Fitting a helical minibinder to a monooxygenase

A phenylalanine, with its broad, oily ring, marks one side of a helical patch on the antibiotic biosynthesis monooxygenase from Sphingomonadales. Valines and alanines continue the nonpolar surface, and charged residues line its rim. This protein is the target for an 80-residue minibinder.

Target sequence: MIRSARWIELVACPGRERDVAAFLIDALPVAQRDEGVRCWFGIRLDHSTFAIFYAFDSGEVGEAQFSAAFAEVLKDRSGSLLSQEPKIRSADVLAAKLREGD

Starting binder: SNELKQRIFNAKDEVMSMLRRGAKNVARKEAEDLIKELEGLKAEAEEAARRYPDKLGYALLAAWTKHQILAVEKLLREQQ

Backbone model:
């Protein structure tokens, strides 16, 4: 059951917008391999502003590996890629609907 | 290229299989062999990240592989 979500806001440095977009696109296959990640969205809100929204089941083993790796890359590259530190918000999921593609 | 990514994904599947079996059902040599394989893959991803620093996907693969190694190492510690 989906219990938790994260919202991450990213603001690209001027001229780095394509690099942020490419990073979100490249992260999708890795997120797809993580069993605990129930949905994952790389989002562009406007020219320079992006977000990631993802949700997971409480206690899933694989969720920590992706989240840790993703955060590590953002932290290592934020000074040259992002104009501000990533804004990370954690949330409890009160209600969720996902269509099963099964 | 895509070959490196696929090899890392295959190794991730092995890690998950091992973790779901748990420390009790995994031979120490099996875990150590997987760590060696993962270390080689991490080194390849790190080299690709150095060669193509603007392609952050390689850095992500390297960091993700590092965390796979840490997970298998934790499982080995639980056997002690």
């Amino acid at each position: 059951m989906i219990r938790s979500a994260r919202w991450i806001e990213l603001v690209a440095c001027p001229g780095r917008e394509r690099d942020v977009a490419a990073f979100l696109i490249d992260a999708l296959p890795v997120a797809q391999r993580d069993e605990g990640v129930r949905c994952w969205f790389g989002i562009r809100l406007d020219h320079s502003t992006f977000a990631i929204f993802y949700a997971f089941d409480s206690g899933e083993v694989g969720e920590a590996q992706f989240s840790a790796a993703f955060a590590e890359v953002l932290k290592d590259r934020s000074g040259s890629l992002l104009s501000q530190e990533p804004k990370i918000r954690s949330a409890d999921v009160l209600a969720a609907k996902l269509r099963e593609g099964d | 290229s895509n070959e490196l990514k696929q090899r890392i994904f295959n190794a991730k599947d092995e890690v998950m299989s091992m973790l779901r079996r748990g420390a009790k059902n995994v031979a120490r040599k099996e875990a150590e062999d997987l760590i060696k394989e993962l270390e080689g893959l991490k080194a390849e991803a790190e080299e690709a990240a150095r060669r193509y620093p603007d392609k952050l996907g390689y850095a992500l693969l390297a960091a993700w592989t590092k965390h796979q190694i840490l997970a298998v190492e934790k499982l080995l510690r639980e056997q002690q």

All structures and effects here are computed, with each outcome drawn from a comparison of predicted interfaces and none from measurement. Every round alters the best design so far, called the parent sequence.

At the start, the binder's third helix lays Leu56, Ala59, Leu60, Ala63 and Trp64 across the nonpolar surface. Its first helix brings Phe9 to the target's Pro29, Val30 and Arg33, while Asp13 and Arg20 form salt bridges with the target's Arg33 and Glu35.

The first replacement, Pro53Trp in a binder loop, ranks worse. Both residues hydrogen-bond to the target's Arg77 through their backbone, so the large ring adds no contact of its own. Elsewhere, binder Leu61 reaches the target's Val30, but Leu60 loses Phe23. Proline's rigidity may help position the neighboring helix.

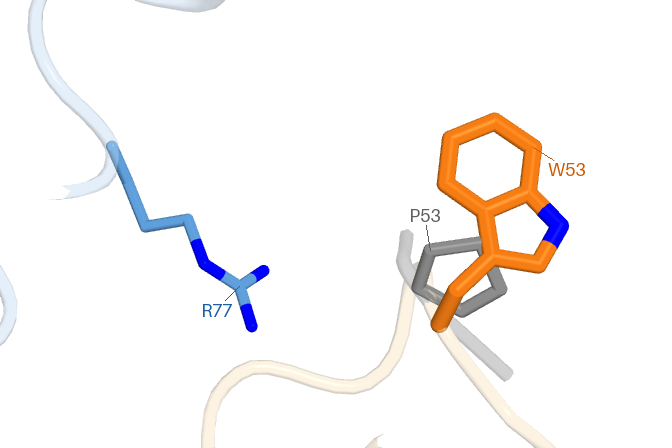
Pro53Trp beside the target's Arg77, with the old side chain in gray, the new one in orange and target residues in blue. Each close-up shows one of several predicted models, with close polar atoms joined by dashes; the text follows the consensus of the predictions, so the two can differ.

Leu60Tyr, in the third helix, also ranks worse. Leucine nestles among the target's Phe23, Ala27, Val30, Ala69, Phe70 and Val73. Tyrosine picks up Phe66 but gives up Phe23, Ala27 and Ala69, and the binder's Lys12 and Trp64 lose the target's Gln65. A flat ring with a polar tip seems a poorer fit for this pocket.

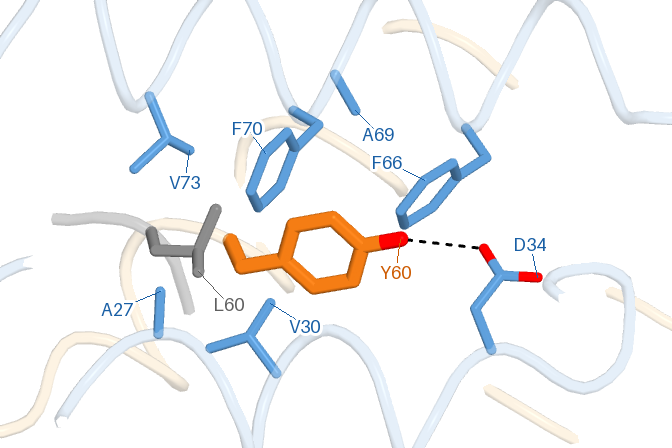
Leu60Tyr among target residues including Val30, Phe66, Phe70 and Val73.

Asp54Arg is predicted to be advantageous and enters the parent sequence. The loop aspartate only grazes the target's Arg16, whereas the longer, positive arginine forms a salt bridge with the target's Asp19. That pairing apparently outweighs having the like charge of Arg16 nearby.

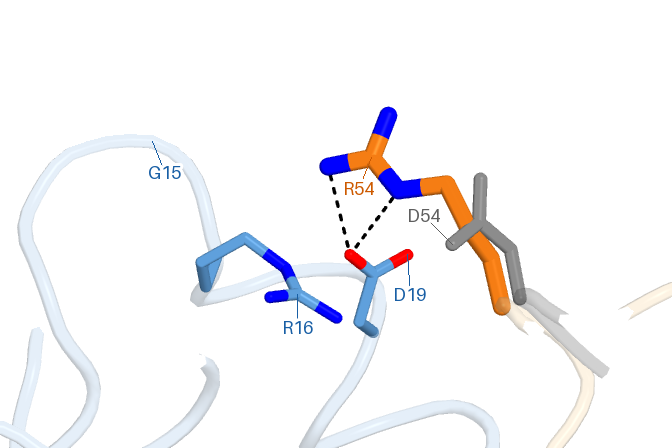
Asp54Arg with the target's Gly15, Arg16 and Asp19.

The next round combines Arg54Asp, Ala59Pro and Arg77Lys on the binder, and it ranks far worse. The Asp19 salt bridge disappears, and position 59 trades the target's Val73 for its Arg77. Binder position 77 makes no lasting contact either way. Leu56 and Leu60 also lose the target's Leu81 and Phe23, respectively. Proline may distort the third helix, but its share of the loss cannot be separated from the others.

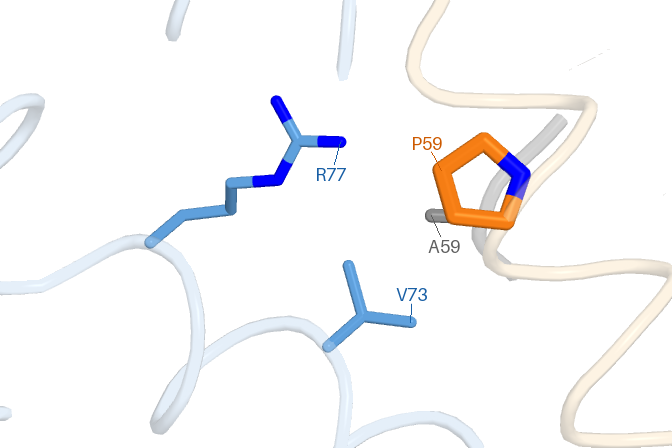
Ala59Pro near the target's Val73 and Arg77.

Leu56Ala is predicted to be very damaging. In the parent sequence, this leucine rests against the target's Phe23, Arg77 and Leu81. Alanine keeps only Phe23 and adds a backbone hydrogen bond to Asp26. Farther away, binder Phe9 slips off the target's Val30, and Lys12 loses Asp34 and Gln65. A methyl group is probably too small to seat this end of the helix.

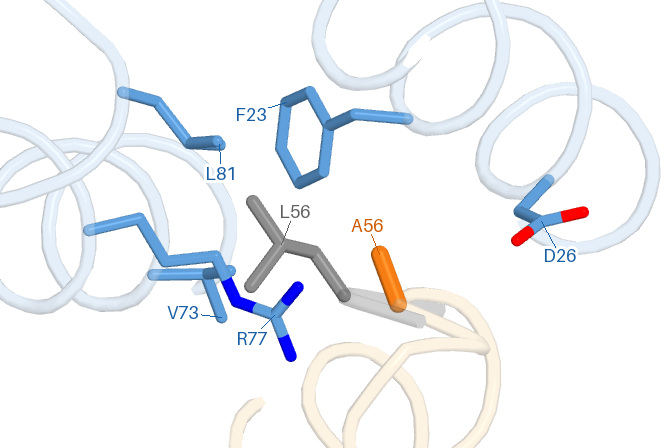
Leu56Ala with the target's Phe23, Asp26, Arg77 and Leu81.

With Leu56Asn, the design again ranks far worse. Asparagine is close to leucine in size, touches the target's Phe23, and hydrogen-bonds to Arg77 and, through its backbone, Asp26. Yet the Leu81 contact goes, binder Ala59 leaves the target's Val73, and Lys12 loses the same partners as before. Together, the two variants suggest that position 56 needs nonpolar bulk.

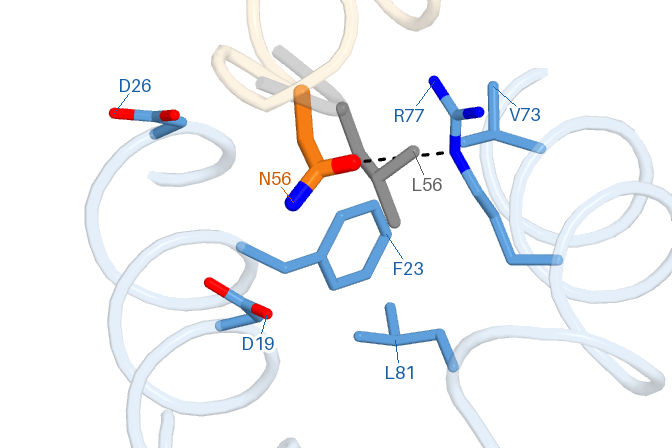
Leu56Asn with target residues including Phe23, Asp26, Arg77 and Leu81.

Ala63Pro ranks far worse too. The alanine sits against the target's Ala69, while the proline variant has no reliable predicted placement, leaving no new contacts to read. Proline lacks the backbone hydrogen that a helix needs and may bend this one in the middle of its binding face.

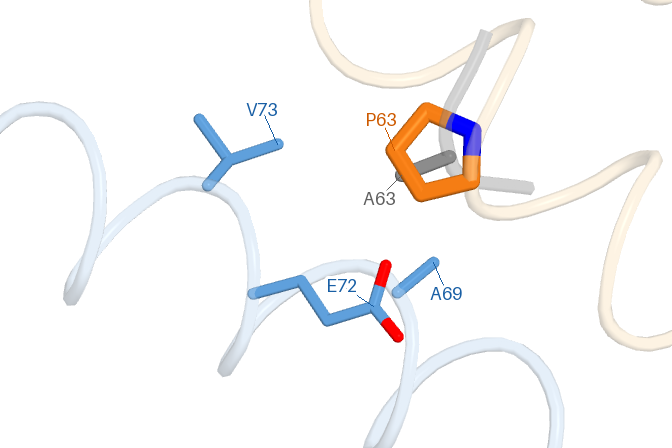
Ala63Pro near the target's Ala69, Glu72 and Val73.

Made together, Phe9Gln, Arg54Ala and Ala63Glu are predicted to be severely damaging. They remove the ring that covers the target's Pro29, Val30 and Arg33, take away the partner of Asp19, and put a charge where alanine faced Ala69. The binder cannot be placed with confidence, and any or all of these changes could be responsible.

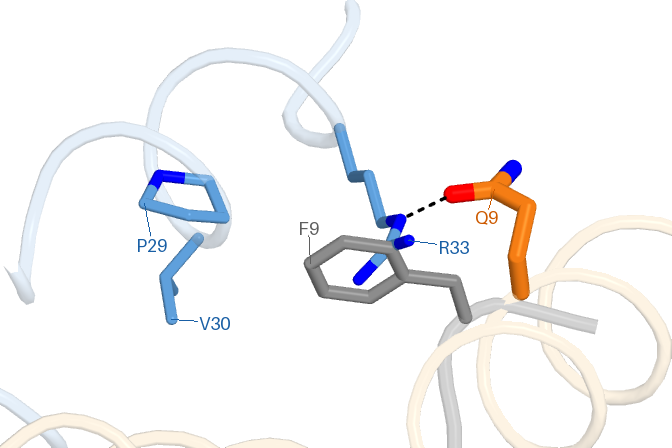
Phe9Gln by the target's Pro29, Val30 and Arg33.

Ala63Asp on its own ranks worse. Aspartate still touches the target's Ala69, but brings a negative charge close to Glu72 and Asp76, and binder Ala59 loses the target's Val73. Repulsion is a likely cause, along with aspartate's weak taste for helices. Small, neutral, helix-friendly alanine appears to suit this spot.

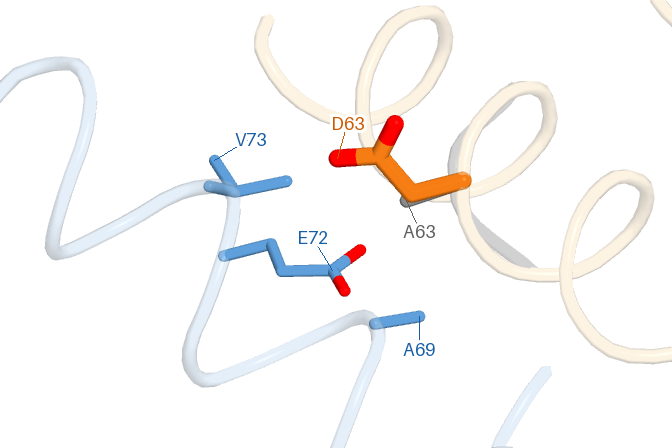
Ala63Asp with the target's Ala69, Glu72 and Val73.

Gln68Asn, farther along the binder's third helix, ranks better and is carried forward. Glutamine hardly reaches the target's Gln65, whereas asparagine settles against it. The amide group is the same but sits one carbon closer to the backbone, which may be a better match for the space.

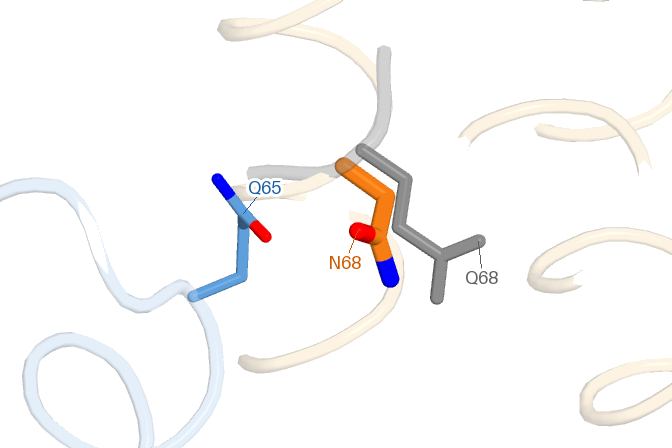
Gln68Asn beside the target's Gln65.

The trio Lys12His, Arg54Asp and His67Tyr ranks worse. Lysine's hydrogen bond to the target's Gln65 gives way to a histidine that only brushes Arg33 and Asp34, and position 54 lets go of Asp19. Tyr67 does what histidine did, lying on the target's Gln65, Ala68 and Ala69 and hydrogen-bonding to Glu72. Binder Asn68 loses its contact. Undoing the earlier gain at position 54 probably contributes, though this round cannot apportion the loss.

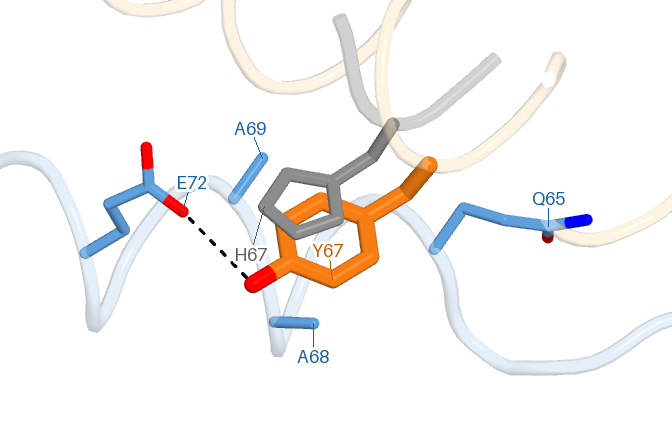
His67Tyr with the target's Gln65, Ala68, Ala69 and Glu72.

His67Glu is predicted to be damaging. Glutamate stays on the target's Gln65 and Ala68 but drops Ala69, and a like charge takes the place of the hydrogen bond to Glu72. Binder Asn68 again parts from Gln65. In this parent sequence, the lost contacts and the repulsion are both plausible costs.

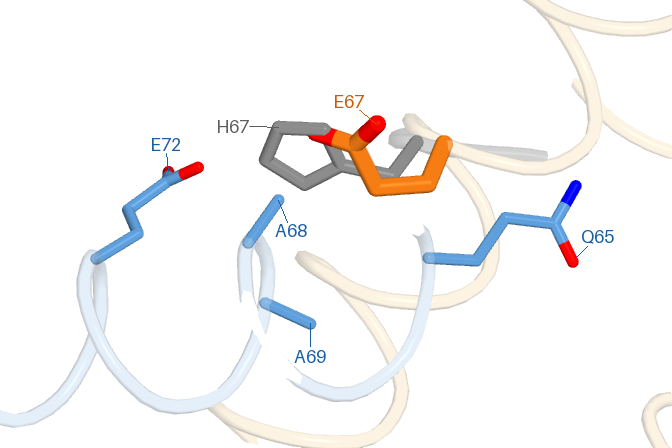
His67Glu with the target's Gln65, Ala68, Ala69 and Glu72.

Lys5Gln is predicted to be tolerated, ranking about level with the parent sequence, which stays as it is. Both side chains merely skim the target's Pro29 from the start of the first helix, so the charge here seems to matter little.

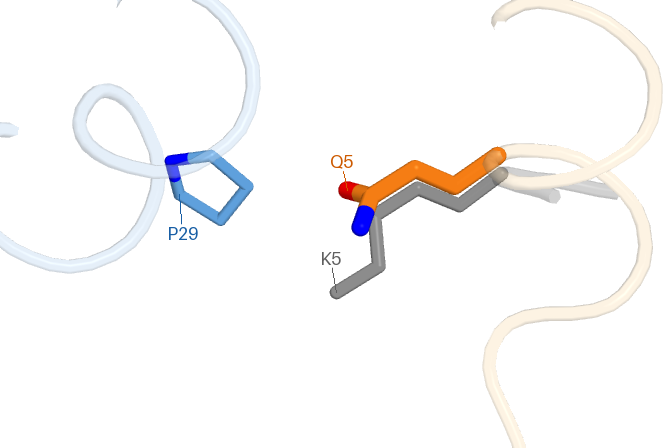
Lys5Gln near the target's Pro29.

A round of Phe9Asn, Lys12Arg and Leu56Glu ranks far worse. Arg12 keeps the hydrogen bond to the target's Gln65 and adds Gly62 and a salt bridge to Asp34, while Glu56 still touches Phe23 and pairs with the target's Arg77. But Asn9 holds only Arg33, abandoning Pro29 and Val30. The whole binder shifts, and its Asp13 loses the salt bridge to Arg33. Taken as a set, the new polar contacts do not appear to repay the lost nonpolar packing.

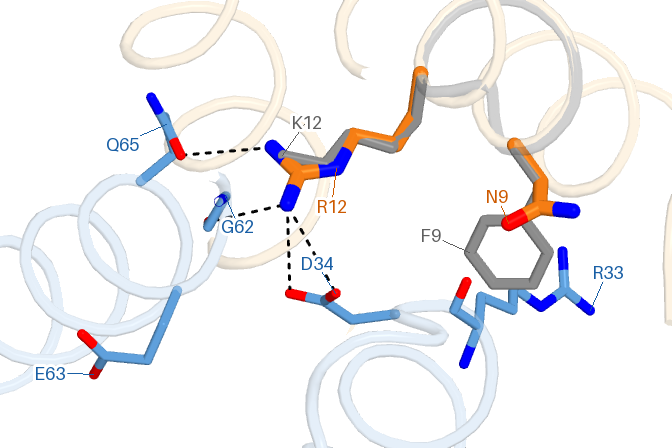
Lys12Arg and Phe9Asn near the target's Arg33, Asp34, Gly62 and Gln65, with the old binder laid onto the new pose.

Combining Lys5Gln, Lys12Tyr and His67Glu ranks better, and all three join the parent sequence. Position 12 gives up the target's Gln65, and its new ring lies against Arg33 and Asp34, with a hydrogen bond to the backbone of Glu35. Gln5 remains peripheral. Glu67 keeps the target's Ala69 this time, though it is still near the like charge of Glu72, and binder Asn68 no longer packs against Gln65. Since Lys5Gln alone is neutral and His67Glu alone ranks worse, tyrosine is the likeliest source of the gain. It is not tested by itself, however, so the result belongs to the combination.

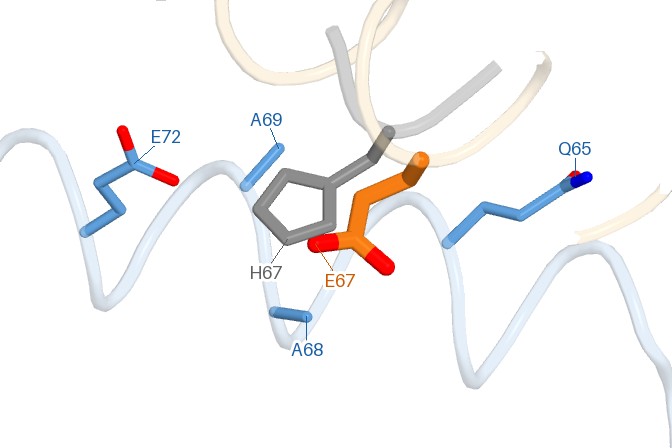
His67Glu, shown with the target's Gln65, Ala68, Ala69 and Glu72.

For Leu60Ala, the predicted damage is large. Leucine fills the pocket formed by the target's Phe23, Ala27, Val30, Phe66, Ala69, Phe70 and Val73, while alanine scarcely reaches Phe70 and Val73. Binder Trp64 also loses Ala69, and Asp13 comes near the like charge of the target's Glu35. With tyrosine also ranking worse, the pocket seems to select for shape as well as bulk.

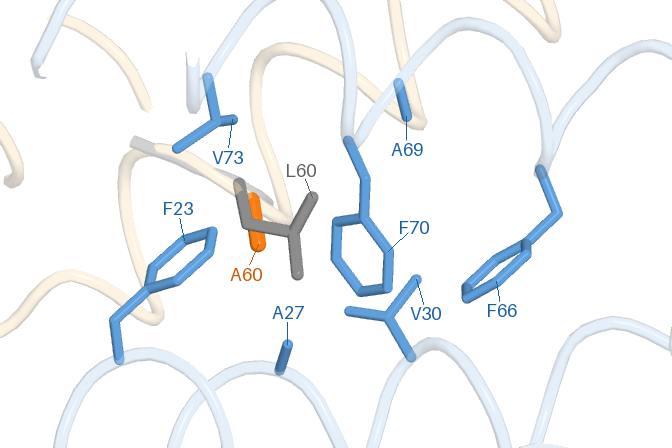
Leu60Ala among target residues including Phe23, Val30, Phe70 and Val73.

Ala71His, in the third helix, ranks far worse. Neither residue does more than graze the target's Gln65, so the local contacts do not explain it. Binder Gln5, Leu56 and Asn68 gain some packing, but Tyr12 loses its hold on the target's Arg33, Asp34 and Glu35, which may be the real cost.

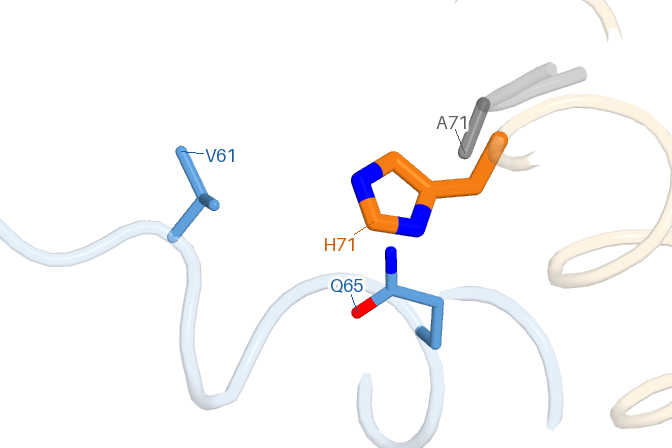
Ala71His near the target's Val61 and Gln65.

The best design overall carries Lys5Gln, Lys12Tyr, Asp54Arg, His67Glu and Gln68Asn. It ranks far better than the start, and its interface is predicted with confidence.

Final binder: SNELQQRIFNAYDEVMSMLRRGAKNVARKEAEDLIKELEGLKAEAEEAARRYPRKLGYALLAAWTKENILAVEKLLREQQ

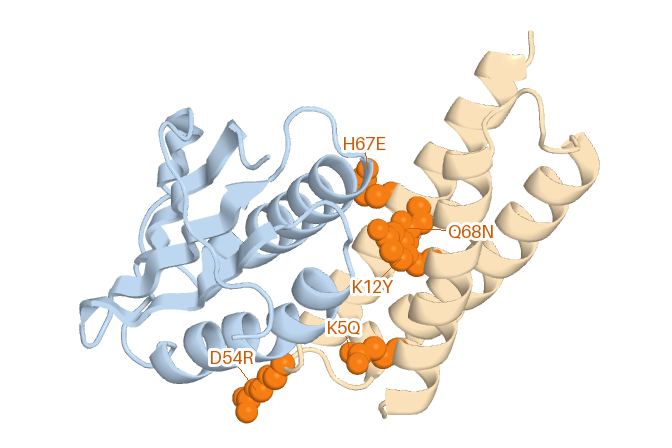
The whole final complex, with the target in pale blue, the binder in pale orange and side chains that differ from the start as orange spheres.

For this target, the predictions favor a nonpolar core on the binder's third helix: leucine at 60 in the pocket between the target's Phe23, Val30 and Phe70, and leucine at 56 against Phe23 and Arg77. Alanines at 59 and 63 fit against the target's Val73 and Ala69. Binder Trp64, never varied, spans the target's Val30, Arg33, Phe66 and Ala69. On the first helix, the best design presents aromatic rings at 9 and 12 around the target's Arg33, though both positions are varied only in combinations.

At the rim, the models pair binder Asp13, Arg20 and Lys66 with the target's Arg33, Glu35 and Glu72. They prefer asparagine at 68, which ends up hydrogen-bonded to the target's Gln65, and arginine at 54, although its bridge to Asp19 is not among the final design's contacts. Glu67 is a passenger of uncertain value, given that it ranks worse alone.

The predictions argue against shrinking either core leucine, making 56 polar, putting tyrosine at 60 or acid at 63, and placing proline in the binding face of the third helix. They also favor keeping proline at 53 and alanine at 71, where larger rings add no contacts of their own and disturb others.